Designing a nanobody against a cupin protein

How does a binder cover a patch of loops where oily side chains lie among charged ones? Burying hydrophobic surface is favorable, but stripping water from a charge is costly unless a polar partner replaces it. This is the problem posed by our target, a cupin type-2 domain-containing protein.

Target sequence: MSTSATISIVSPAQFDQGTAQTPGCERRAAIAPELNIASAIWGGLFEVGPGSQTGVHHHGEQETIAYVLSGICEIRWGERGETVAKARTGDFIHVPAFLLHMEINPSKQEPFRWVVVRSTATPVVINLPDDAWPTLAVRS

Starting nanobody: QVQLQESGGGLVQAGGSLRLSCAASGNTDIIYIMGWYRQAPGKEREFVAAILRDGKTAYADSVKGRFTISRDNAKNTVYLQMNSLKPEDTAVYYCASSSGEYWGQGTQVTVSS

Structure prediction before any mutation:
Amino acid sequence: MSTSATISIVSPAQFDQGTAQTPGCERRAAIAPELNIASAIWGGLFEVGPGSQTGVHHHGEQETIAYVLSGICEIRWGERGETVAKARTGDFIHVPAFLLHMEINPSKQEPFRWVVVRSTATPVVINLPDDAWPTLAVRS
Amino acid sequence: QVQLQESGGGLVQAGGSLRLSCAASGNTDIIYIMGWYRQAPGKEREFVAAILRDGKTAYADSVKGRFTISRDNAKNTVYLQMNSLKPEDTAVYYCASSSGEYWGQGTQVTVSS
């Protein structure tokens, strides 16, 4: 094990698959402790399949920056999910600490994918019940 | 505007219990989901528990089975019953709305061995 700082390059074949996901969603770690990379921040890829969505969640104290690689994502927040924005290929997204939000892929045909960076080394995902925003609970 | 005020913190021996309260005032109709968070010295603030207006709940794994969140919508108050307390539960406990816009000032919980 080296005592000097080094650069880590992580190929897709090395990405970790050990994150909790809902059906149709996948998060793969690239820069994370489980890949034996010591870092103050976390980095990975996130994908929401066609017609899929995340649950209502937040990331605790972690702030999140994302960059959209492909597709379109509808993002909802607010006390009942009433605030809506769309993010598209090439957009950057910032999610503040503790902010409840949901990601929805409005496409029935294309996945949406983004690079995700989180401000602390170990991902935090705090999920609420699936119907936390009842007007959105059956959205497909 | 909404104002949140925590109470019920204090010093307790390990294995003991405390009940925290969070009273909400102002335009509370906009508050749908309430939560408890905590921050120990030198650590990041972490999620503890959340409760929806209809009573559904979520808990951090570290407190599941020991802590119970509840709410009284008529009193606009959320409670956190903390049982089987451990020294690692020592922290300032905050209540907050789900939007992240409204936070209480915090109440200290200290668990001695």

All structures and binding outcomes here come from computation, and none from measurement. Numbering is sequential along each chain and follows no antibody scheme. Each mutant is built on and compared with the incumbent, the best design so far. Substitutions are always in the nanobody, whose binding loops are CDR1, CDR2 and CDR3.

1. Problem: What does L52R, in CDR2, do to the starting design? Solution: Predicted affinity decreases. L52 rests against target P129 and A132, whereas the mutant cannot be placed reliably. A long, charged side chain probably suits these small nonpolar neighbors poorly.

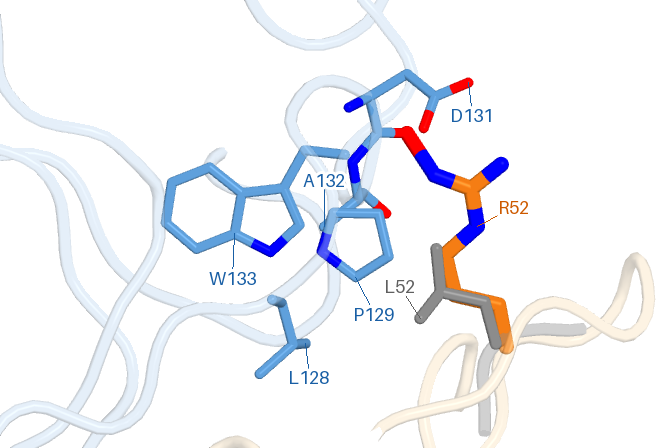
L52R near target P129, D131 and A132, with the old side chain gray, the new one orange and target residues blue. Dashes in these pictures mark polar contacts in a single prediction; some don't hold up in repeat predictions, and the text doesn't count them.

2. Problem: What if L52R comes with K56E, also in CDR2? Solution: This mutant is expected to be a weaker binder. K56 normally touches target P129 and forms a salt bridge with target D131, which glutamate might repel. No dependable binding geometry emerges, and L52R is already harmful alone, so the share due to K56E is unknown.

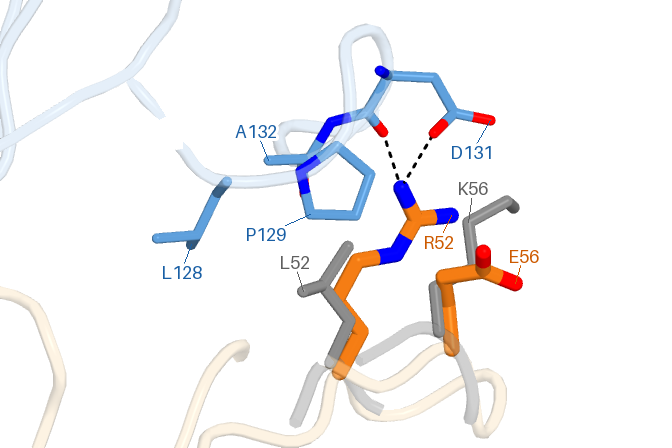
L52R and K56E beside target L128, P129, D131 and A132.

3. Problem: How does I31R, in CDR1, fare? Solution: It is predicted to bind more weakly. I31 only grazes target E79, and although arginine could in principle pair with that acid, the modelled complex is uncertain. A nearby opposite charge does not guarantee a salt bridge.

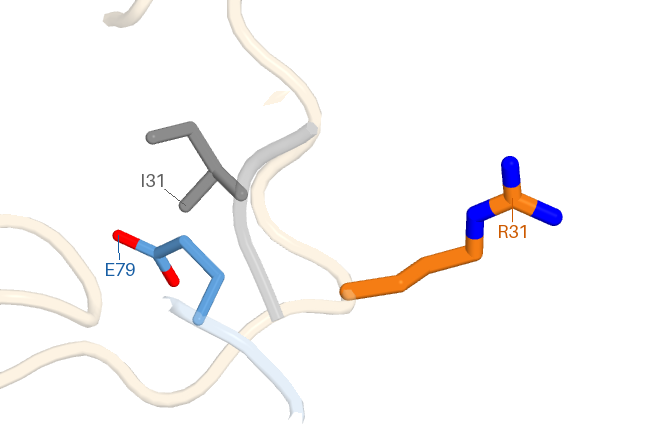
I31R overlaid on the incumbent's pose, with target E79.

4. Problem: Does T57I, in CDR2, make a difference? Solution: Predicted affinity is about the same, and the incumbent stays. Either side chain merely brushes target P129, so the extra hydrophobic surface probably has little to cover. Nanobody L52 loses its packing against that proline without evident cost.

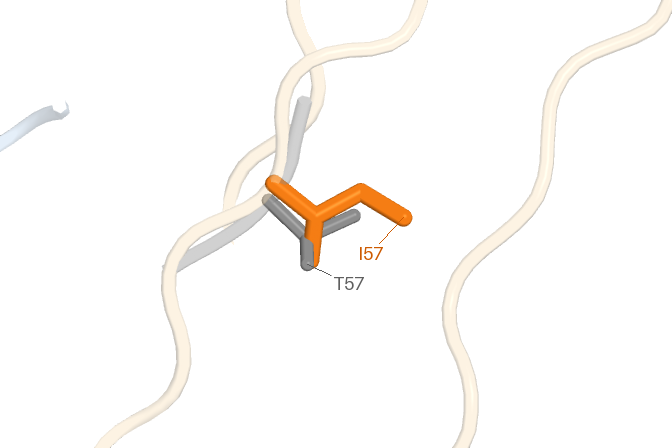
T57I, with no target residue close enough to draw.

5. Problem: What follows from pairing K56M and A58E in CDR2? Solution: Predicted affinity falls, and the mutant has no trustworthy placement. Methionine cannot keep the salt bridge to target D131, while glutamate adds bulk and charge where alanine lightly touches target N127, L128 and P129. Either could be responsible.

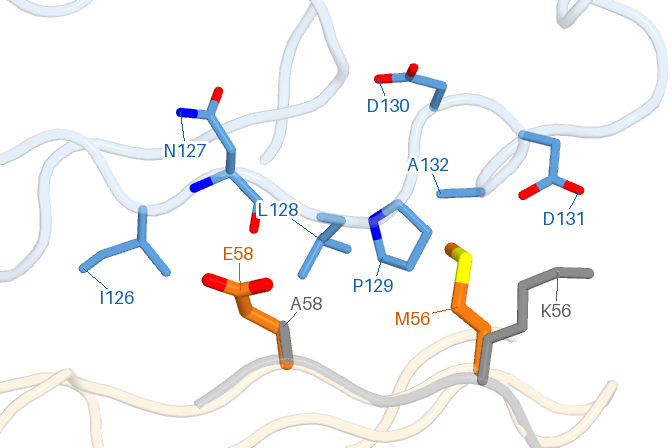
K56M and A58E overlaid on the incumbent's pose, along target I126 through A132.

6. Problem: And S98D, in CDR3? Solution: The expected result is a weaker binder. S98 hydrogen-bonds to target E79 and lies against target L100. The new arrangement is unresolved, but replacing a hydroxyl donor with a carboxylate plausibly turns attraction to that glutamate into repulsion.

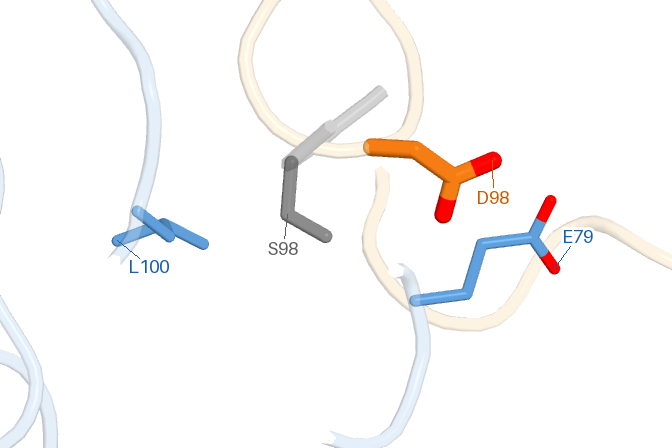
S98D with target E79 and L100.

7. Problem: What happens with L52I in CDR2? Solution: The mutant is predicted to bind more tightly and becomes the incumbent. Isoleucine meets target P129 and A132 just as leucine does, so the contacts alone do not explain the gain. Branching nearer the backbone may give a better fit.

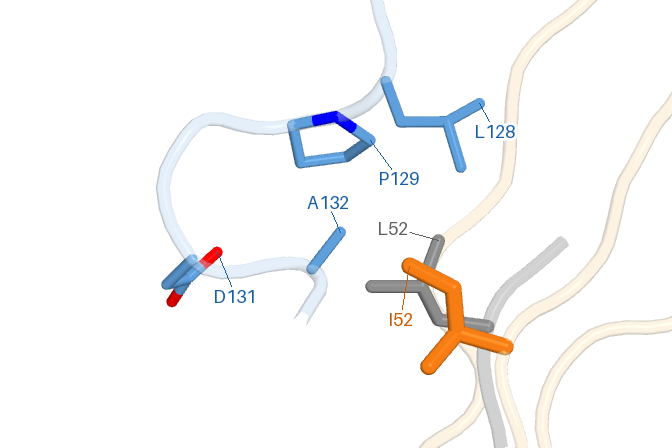
L52I beside target L128, P129, D131 and A132.

8. Problem: With I52 in place, what does K56I do in the same loop? Solution: Predicted affinity decreases. Isoleucine still touches target P129 but gives up both the packing and the salt bridge with target D131. Lysine seems better matched to this spot, offering a nonpolar stem and a charged tip.

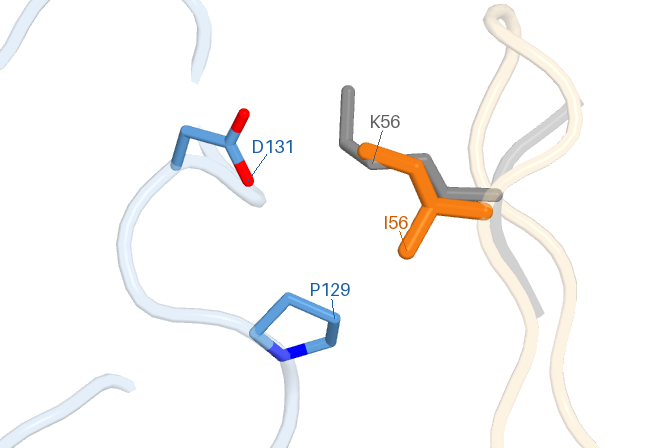
K56I with target P129 and D131.

9. Problem: How does S99T, an added methyl group in CDR3, compare? Solution: Predicted affinity increases, and T99 is carried forward. Serine contacts target E79 and makes a backbone hydrogen bond to it; threonine drops that bond but nestles against target G78, E79 and L99. Nanobody S98 also gains a backbone-to-backbone hydrogen bond with target L100. These gains apparently outweigh the accompanying loss of nanobody K56's salt bridge.

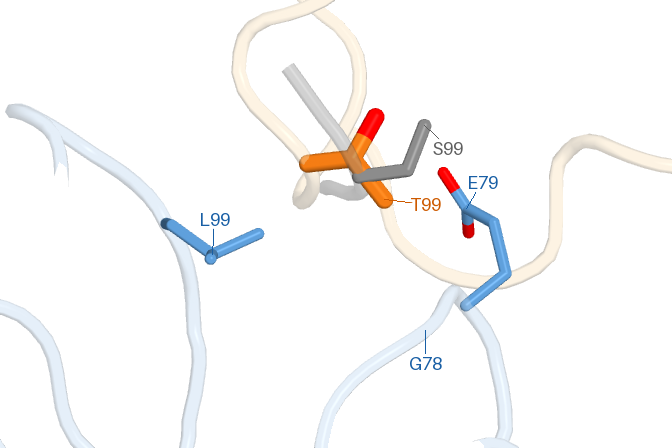
S99T among target G78, E79 and L99.

10. Problem: What comes of removing a CDR3 charge with E101Q? Solution: Predicted affinity is essentially unchanged, so E101 stays. Neither residue keeps steady contact with the target. The salt bridge from nanobody K56 to target D131 reappears, which suggests that this bridge alone decides little.

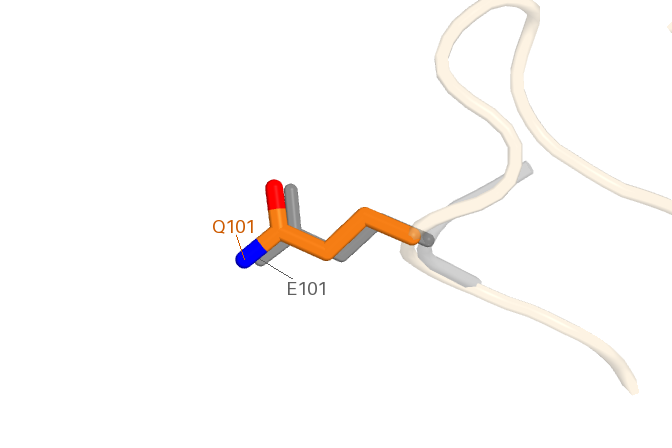
E101Q, with no target residue within drawing range.

11. Problem: Suppose I52V in CDR2 joins S97R in CDR3: what then? Solution: The pair is predicted to bind more weakly. Arginine turns a glancing contact with target E79 into a salt bridge, but the shorter valine loses target P129 and scarcely reaches target A132. Nanobody S98 also loses its hydrogen bonds to target E79 and L100, and nanobody T99 no longer leans on that glutamate. The losses seem to exceed the gain, though neither substitution is isolated.

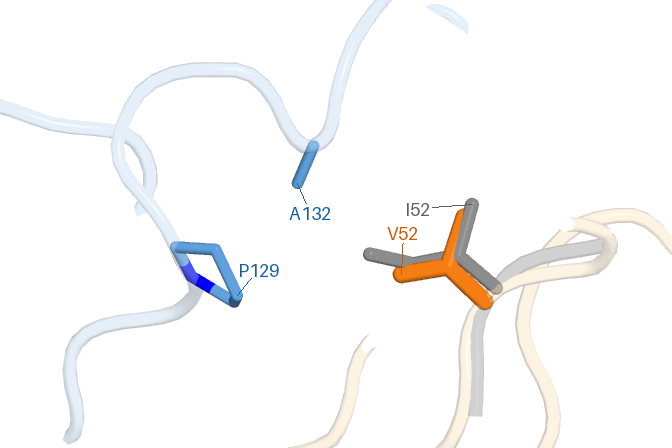
I52V with target P129 and A132.

12. Problem: What is the effect of Y32F, which removes a hydroxyl from CDR1? Solution: The mutant is expected to be a weaker binder. Phenylalanine retains the backbone hydrogen bond to target E79 and the packing against target E79, R80 and P134, so the contacts leave this unexplained. Tyrosine's hydrogen bond to the target A132 backbone in the starting design hints at a role for the hydroxyl.

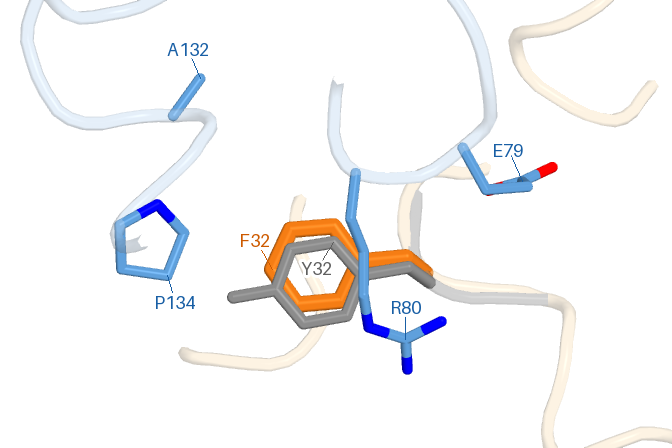
Y32F near target E79, R80, A132 and P134.

13. Problem: Where do D54S in CDR2 and the reversal T99S in CDR3 lead? Solution: Predicted affinity goes down. Unlike D54, S54 engages the target, hydrogen-bonding to its D131, and nanobody K56 regains its salt bridge. S99 hydrogen-bonds to target E79 but abandons target G78 and L99, while nanobody Y32 and I33 lose backbone hydrogen bonds to target E79. Given mutant 9, the reversal is the likelier cause, although D54S is untested alone.

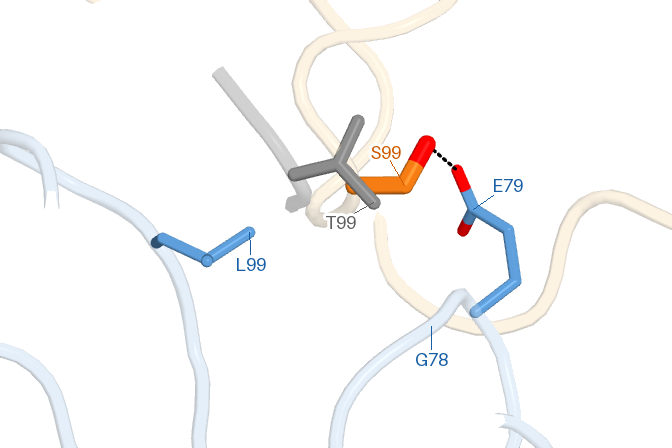
T99S with target G78, E79 and L99.

14. Problem: What if T99S is instead combined with Y32R in CDR1? Solution: Predicted affinity decreases sharply, and no convincing complex is found. The pair removes the ring lying against target E79, R80 and P134 along with threonine's broader packing. Arginine may also be repelled by target R80, but the two effects cannot be separated.

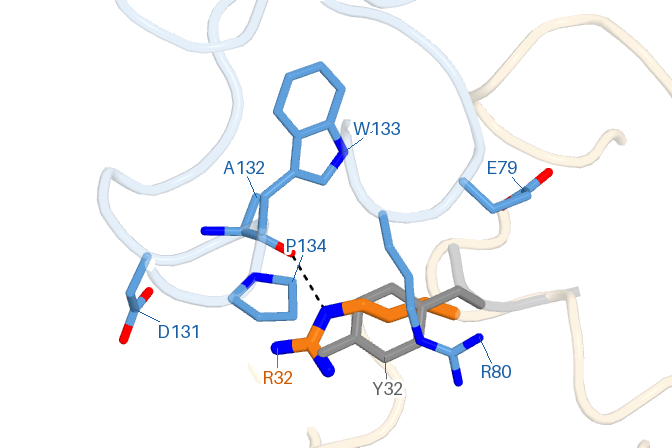
Y32R near target E79, R80, W133 and P134.

15. Problem: How do I31T and M34I, both in CDR1, fare together? Solution: This mutant is expected to be a stronger binder and becomes the incumbent. Position 31 still only skims target E79, and position 34 has no lasting target contact before or after. Nanobody I30 now settles against target E79 as nanobody T99 leaves it. An indirect adjustment of the loop is plausible, with neither substitution earning sole credit.

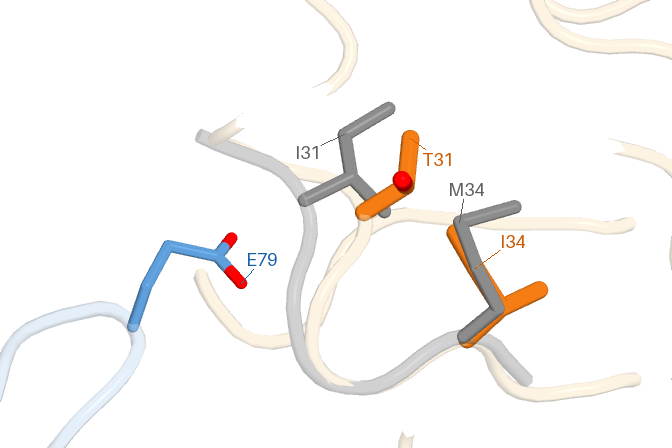
I31T and M34I with target E79.

The best design overall carries I31T, M34I, L52I and S99T. It is predicted to bind far more tightly than the start, with a confidently modelled interface.

Final sequence: QVQLQESGGGLVQAGGSLRLSCAASGNTDITYIIGWYRQAPGKEREFVAAIIRDGKTAYADSVKGRFTISRDNAKNTVYLQMNSLKPEDTAVYYCASSTGEYWGQGTQVTVSS

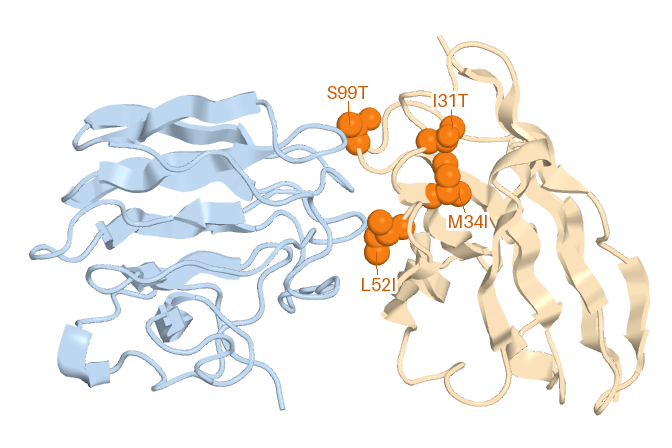
The final complex, with the target pale blue, the nanobody pale orange and side chains that differ from the start as orange spheres.

What, then, does this target want? Around target E79, the predictions favor neutral hydrogen bonding and close packing: tyrosine at nanobody position 32, serine at 98 and threonine at 99, supported by the T31 and I34 pair. Against target P129 and A132 they favor isoleucine at 52, with lysine at 56 beside target D131. Positions never varied supply further hydrophobic contact: nanobody I33 covers target L100 and L128, framework Y37 and W103 meet target F98, and framework F47 meets target I126.

The predictions disfavor arginine at nanobody positions 31 and 52, aspartate at 98, isoleucine at 56 and loss of the tyrosine hydroxyl at 32. Every mutant that introduces a new charged side chain fares worse, even when it gains a salt bridge, so the modelled advantage lies with modest, uncharged changes in shape.